User: The target is an MmpS family membrane protein from Streptomyces, possibly just one domain of it.

Target sequence: MSLQTRRRSRGTLYLALGGLAVACLGFGGGLWAKDHTVWFKRLRGGNAWFLTYQGGAVGGQGQATAVRYRFNPDSFQPVHHIARLGRTPLPWSAHALVNTGEVARVEVAPDAHTVATCRILLDDVRVVAEGRSPAPGRPAVCQVTTSSTPEKWPR

Starting minibinder: SEEEDDRLVARFYDFAAELQERLARQGGQPSSARDRLHDRLIRIGYRLGRRSPEAFRRFVRAFFAALQ

Predicted starting complex, target first:
């Protein structure tokens, strides 16, 4: 025997269509707002951190055979670039912009007799990463993942 | 106007990106007094942008007015 499917079906259909319409408007509005929020943040600023990479040598002065550091040229895209420097006197520093949520990283590869050091500073005052060669001639590596709360940046 | 401010903000980000790429090719440090000043000003702009969109927009207007 067919149940009261037709009457329940009509009422259920209106509720289902209404619920679907609300979900579609919410989902579509969320996607539109997300896209405009990214554009809005780009035009309002504040999506990247100004960092200082530092390289040094135990003993005060030395040479790096290579230095590499990571930065984001576009504050709103997850595209990163790696600056690749050849022979570089130590101590050395560079400024870099790194987007929120991206990895800041510097590698200092010293000559064979040097123990290298590195640091990453936020706004030239707060050390957010430090590192040192595990042995002479081996690279020093410093890395931190940025976020909106710099007090909580991992290592 | 807001439209003009939006254009200036976009130009500021392009300017910062171009400077960062140039510094990366030159050993990571600004080589001229002008590049040192611009690098410092970009730092200030990014710090303001984290705190206040309105202060950032005012800073960007002043930044480009000073370049003229």
């Amino acid at each position: 025997m067919s149940l009261q499917t037709r009457r329940r079906s009509r009422g259920t259909l209106y509720l289902a269509l209404g619920g679907l319409a609300v979900a579609c408007l919410g989902f579509g509005g969320g996607l539109w707002a997300k896209d405009h929020t990214v554009w809005f943040k780009r035009l309002r600023g504040g999506n990247a951190w100004f960092l200082t990479y530092q390289g040094g040598a135990v003993g005060g002065q030395g040479q790096a055979t290579a230095v590499r550091y990571r930065f984001n040229p576009d504050s709103f895209q997850p595209v990163h670039h790696i600056a690749r420097l050849g022979r570089t006197p130590l101590p050395w520093s560079a400024h870099a912009l790194v987007n929120t949520g991206e990895v800041a990283r510097v590698e200092v590869a010293p000559d064979a007799h040097t123990v290298a050091t590195c640091r990453i500073l936020l706004d030239d005052v707060r050390v957010v990463a430090e590192g040192r060669s595990p042995a002479p001639g081996r690279p020093a590596v410093c890395q931190v993942t940025t976020s909106s709360t710099p007090e909580k940046w991992p290592r | 106007s807001e439209e003009e401010d939006d254009r200036l903000v976009a130009r500021f980000y392009d300017f910062a990106a171009e400077l960062q790429e140039r510094l990366a090719r030159q050993g990571g440090q600004p080589s001229s007094a002008r590049d040192r000043l611009h690098d410092r000003l970009i730092r200030i702009g990014y710090r303001l942008g984290r705190r206040s969109p309105e202060a950032f927009r005012r800073f960007v207007r002043a930044f480009f007015a000073a370049l003229q």

Where is the site?

Model: It spans target strands bearing F50, F71, H95 and L97, and loops around G45, S75 and D124. All structures here are computed, and every change in binding is a model's estimate rather than a measurement.

User: Binder D39, in helix 2, hydrogen-bonds to target H95. Would D to T at position 39 hurt the grip?

Model: No, the model expects a better grip, and this becomes the working design. T39 loses the hydrogen bond but rests against both target F50 and H95. A neutral side chain with a methyl group probably suits these rings better than a carboxylate.

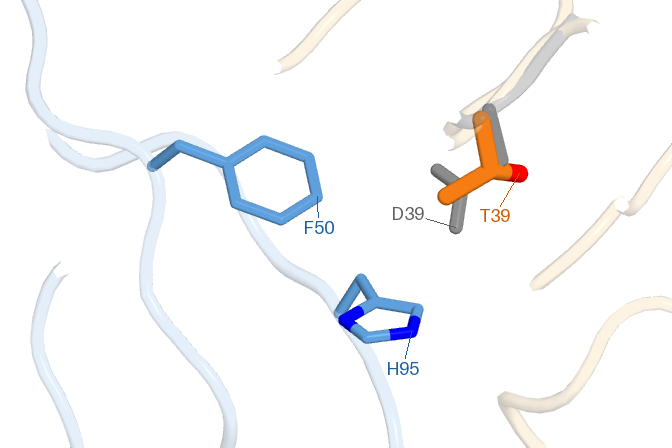
D to T at position 39 near target F50 and H95, with the old side chain gray, the new one orange and target residues blue. Here and below, any dashes link polar atoms that lie close in one sampled model; the description keeps to bonds found in a majority of the models.

User: The backbone of binder loop residue G27 hydrogen-bonds to target W92. Is G to E at position 27 tighter or looser than the working design?

Model: Far looser, by prediction, with no reliable placement on the target. The loop may need a backbone shape that glycine adopts more easily.

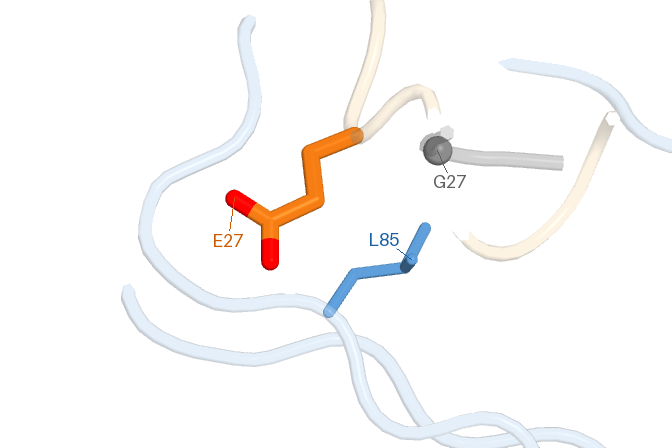
G to E at position 27, with target L85.

User: Binder Y46, in helix 2, lies against target A48 and L97 and hydrogen-bonds to S75. Would Y to R at position 46 strengthen the grip?

Model: No, the computed grip weakens sharply, and the pose becomes uncertain. Arginine probably cannot replace the ring's fit against these nonpolar residues.

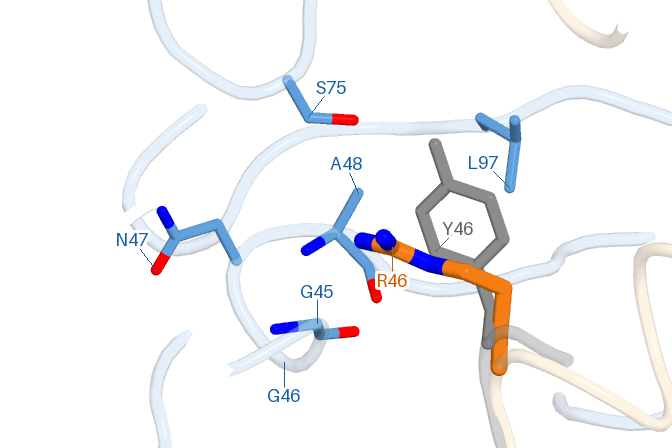
Y to R at position 46, overlaid on the earlier pose, with target A48, S75 and L97.

User: Binder Y13, in helix 1, contacts target F76 and hydrogen-bonds to the backbone of R42 and G45. Is Y to L at position 13 likely to strengthen binding?

Model: No, predicted binding is much weaker. L13 only grazes target S75 and F76, although binder R43 gains contact with target D123. Leucine lacks the reach and hydroxyl that apparently secure this end.

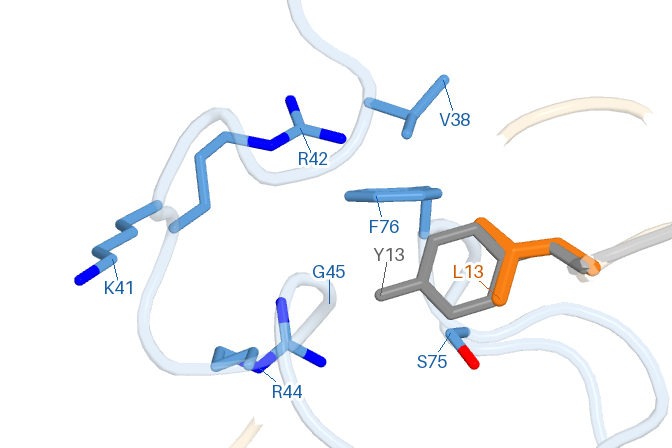
Y to L at position 13, with target R42, G45, S75 and F76.

User: Binder loop residue Q29 hydrogen-bonds to target S93, including its backbone. Where does Q to W at position 29 land?

Model: Far below the working design in the predictions. W29 touches S93 without those bonds, the pose shifts, and binder R50 loses its salt bridge to target D123. The exposed strand backbone seems to favor an amide over a bulky ring.

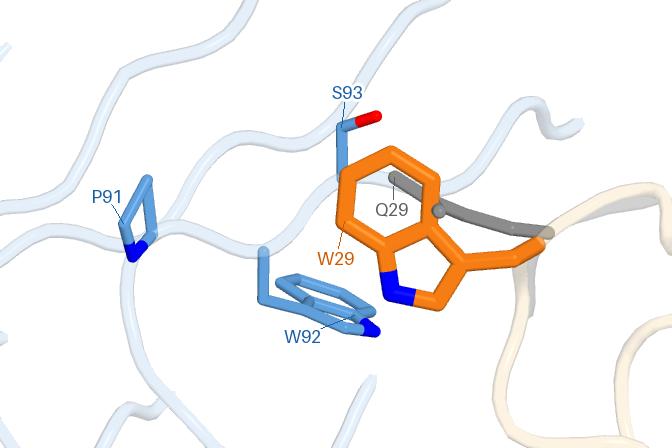
Q to W at position 29, with target P91, W92 and S93.

User: Binder F56, in helix 3, brushes target L43 and G45. Would F to S at position 56 hurt the grip?

Model: Yes, the modelled grip is much weaker. S56 makes no lasting target contact, and binder Q29 loses a hydrogen bond to target S93. Such light contacts hardly explain the drop; the ring may also support the binder's fold.

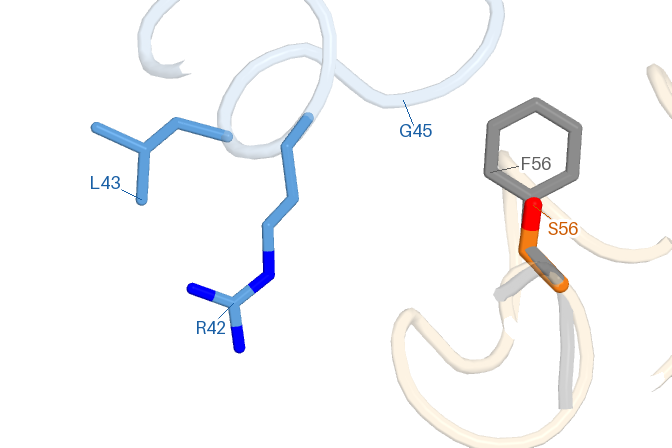
F to S at position 56, with target R42, L43 and G45.

User: Binder G49, in helix 2, skims target R44, G45 and G46. Is G to K at position 49 tighter or looser?

Model: Much looser, the model predicts. K49 hydrogen-bonds to the backbone of target G46, but the pose shifts. New contacts form, including a salt bridge from binder D6 to target R42, while binder Y46 loses its bond to target S75. Glycine probably lets the helix sit close to this loop.

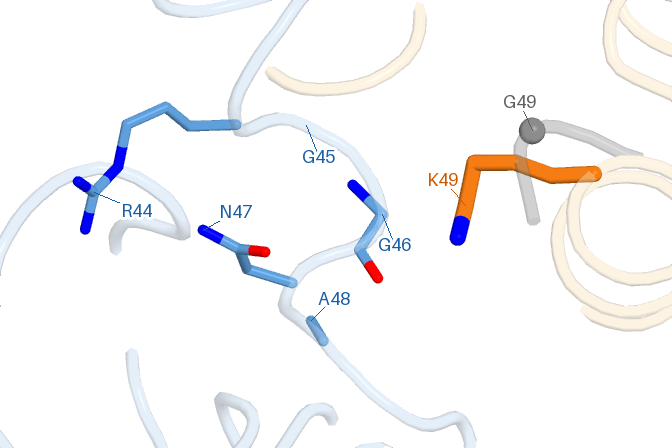
G to K at position 49, with target residues R44 through A48.

User: Binder R43, in helix 2, touches target F50 and forms a salt bridge with D124. Would R to K at position 43 strengthen the grip?

Model: No, predicted binding stays roughly level, so the working design keeps arginine. K43 preserves both interactions, and binder I42 gains contact with target L97. Either long, positive side chain seems adequate.

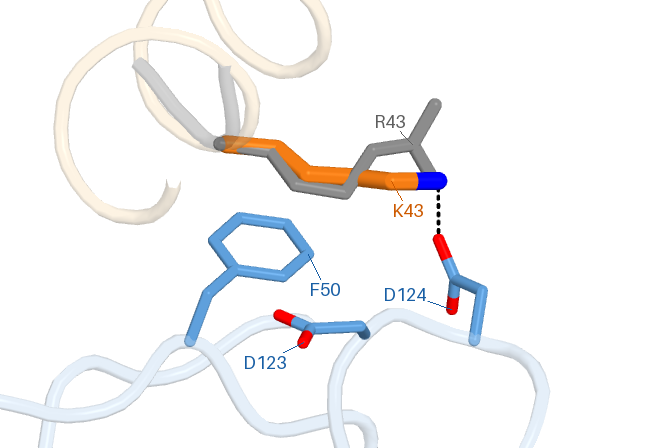
R to K at position 43, with target F50, D123 and D124.

User: Back to binder Y46, against target A48, L97 and S75. Is Y to T at position 46 likely to strengthen binding?

Model: No, it is predicted to weaken it. T46 makes only faint contacts and loses the S75 bond, though binder I42 reaches target L97. Threonine has a hydroxyl but is probably too short to stand in for tyrosine.

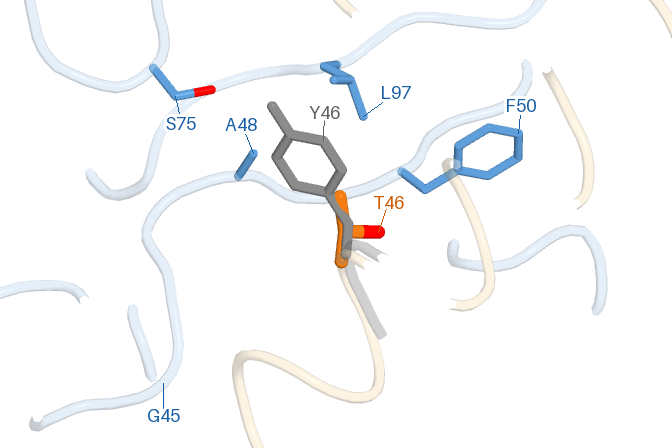
Y to T at position 46, with target A48, F50, S75 and L97.

User: Binder R57, in helix 3, just grazes target L43. Where does R to W at position 57 land?

Model: Below the working design, as computed. W57 finds no consistent target contact, and the contacts leave the decline unexplained.

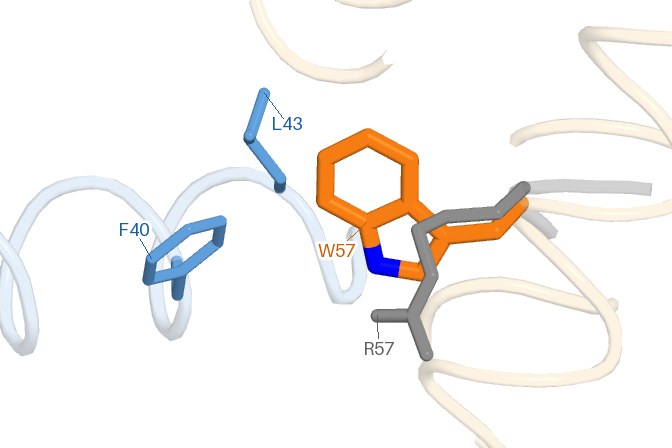
R to W at position 57, with target F40 and L43.

User: Binder loop residue G28 lightly touches target Y69, S93, A94 and H95. Would G to L at position 28 hurt the grip?

Model: Yes, the model expects a large loss and cannot place the mutant with confidence. Leucine may crowd the strands or distort the loop.

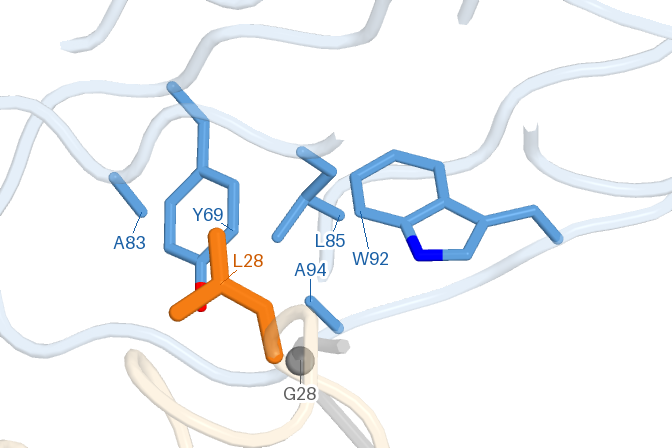
G to L at position 28, overlaid on the earlier pose, with target Y69, W92 and A94.

User: Binder Q20, in helix 1, contacts target F71 and L97 and hydrogen-bonds to the backbone of N72 and L97. Is Q to M at position 20 tighter or looser?

Model: Tighter, by prediction, and it joins T39 in the working design. M20 gives up the hydrogen bonds and settles against target H95 and L97. Binder I42 gains contact with target F50, and binder R43 sits closer against target D123 and D124. A flexible, nonpolar side chain probably fits this patch better than an amide.

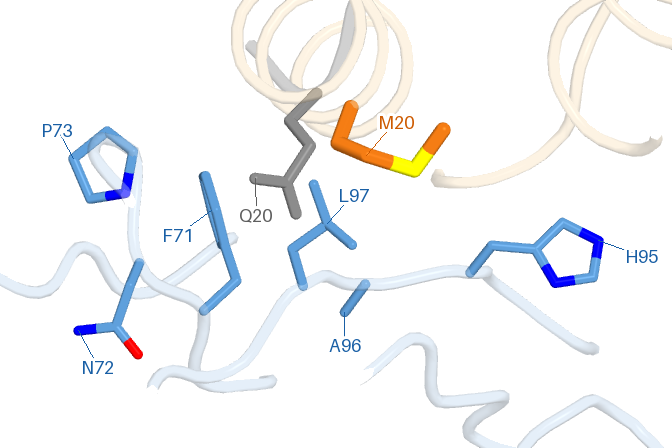
Q to M at position 20, with target F71, N72, H95 and L97.

User: Binder Y46 still meets target A48, L97 and S75. Would Y to G at position 46 strengthen the grip?

Model: No, predicted binding falls steeply, and no dependable pose emerges. Glycine may loosen the helix, but like arginine and threonine it lacks the hydroxyl-bearing ring that this spot appears to favor.

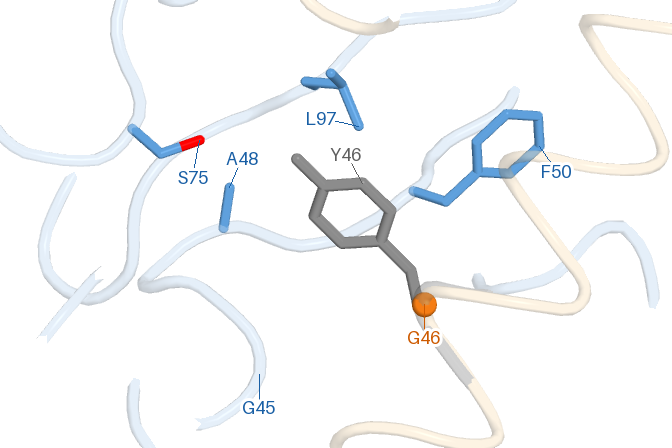
Y to G at position 46, overlaid on the earlier pose, with target A48, S75 and L97.

User: Binder D14, in helix 1, has no regular target contact. Is D to T at position 14 likely to strengthen binding?

Model: No, it is predicted to be neutral and is not carried forward. T14 also stays clear of the target, which probably explains the indifference.

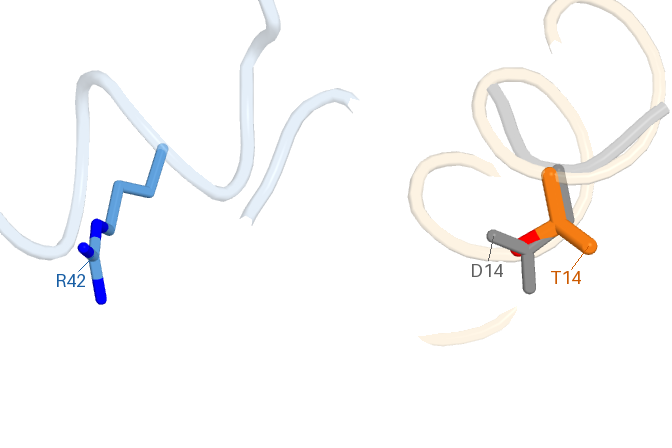
D to T at position 14, with target R42.

User: Binder M20 rests on target H95 and L97. Where does M to K at position 20 land?

Model: Far below the working design, in the model, with no trustworthy pose. Burying a charge here is probably costly. The order of methionine, then glutamine, then lysine suggests a preference for low polarity.

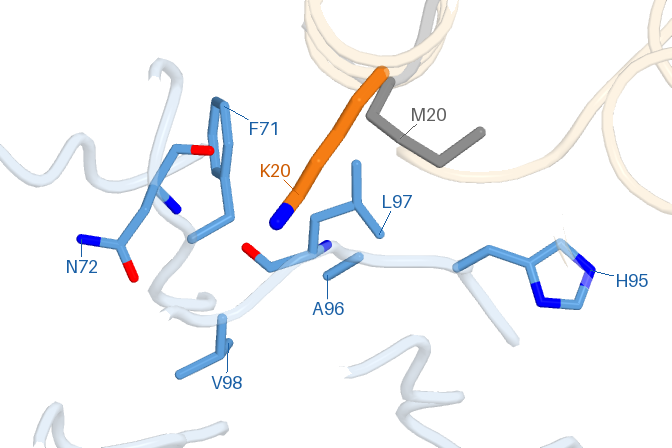
M to K at position 20, overlaid on the earlier pose, with target F71, H95 and L97.

User: Binder A17, in helix 1, brushes target P73 and L97. Would A to V at position 17 hurt the grip?

Model: Yes, it is expected to weaken it. V17 makes fuller contact with P73, but binder Y46 loses its bond to target S75. The extra bulk may nudge that loop away.

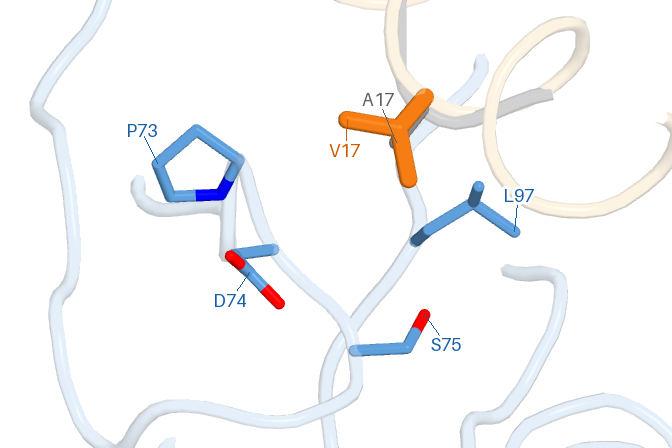
A to V at position 17, with target P73, S75 and L97.

User: Which design is best overall?

Model: The mutant combining D to T at position 39 and Q to M at position 20. Its predicted binding is far better than the starting design's, and its interface is modelled with confidence.

Final sequence: SEEEDDRLVARFYDFAAELMERLARQGGQPSSARDRLHTRLIRIGYRLGRRSPEAFRRFVRAFFAALQ

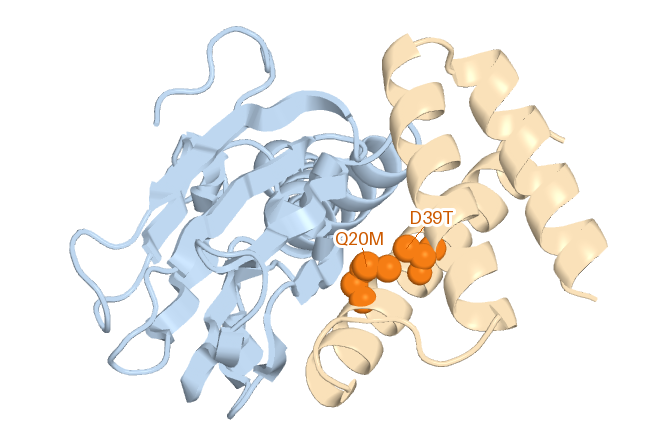
The final complex, with the target pale blue, the binder pale orange and the side chains that differ from the start as orange spheres.

User: What does this target want from a binder?

Model: The predictions favor uncharged side chains over target F50, H95 and L97, supplied by binder M20, T39 and I42. Beside them, they favor tyrosines at binder positions 13 and 46, whose rings make contact while their hydroxyls can reach the target's G45 loop and S75.

The favored design also keeps polar links: binder Q29 to the target S93 backbone, E21 to target H81, arginine or lysine at 43 to target D124, and R50 to target D123. Binder F56 and R57 are best retained despite their light contacts.

The predictions disfavor positive charge at binder positions 20 and 46, shorter replacements for the tyrosines, and added bulk at binder A17, G27, G28 or G49, where the two proteins come close.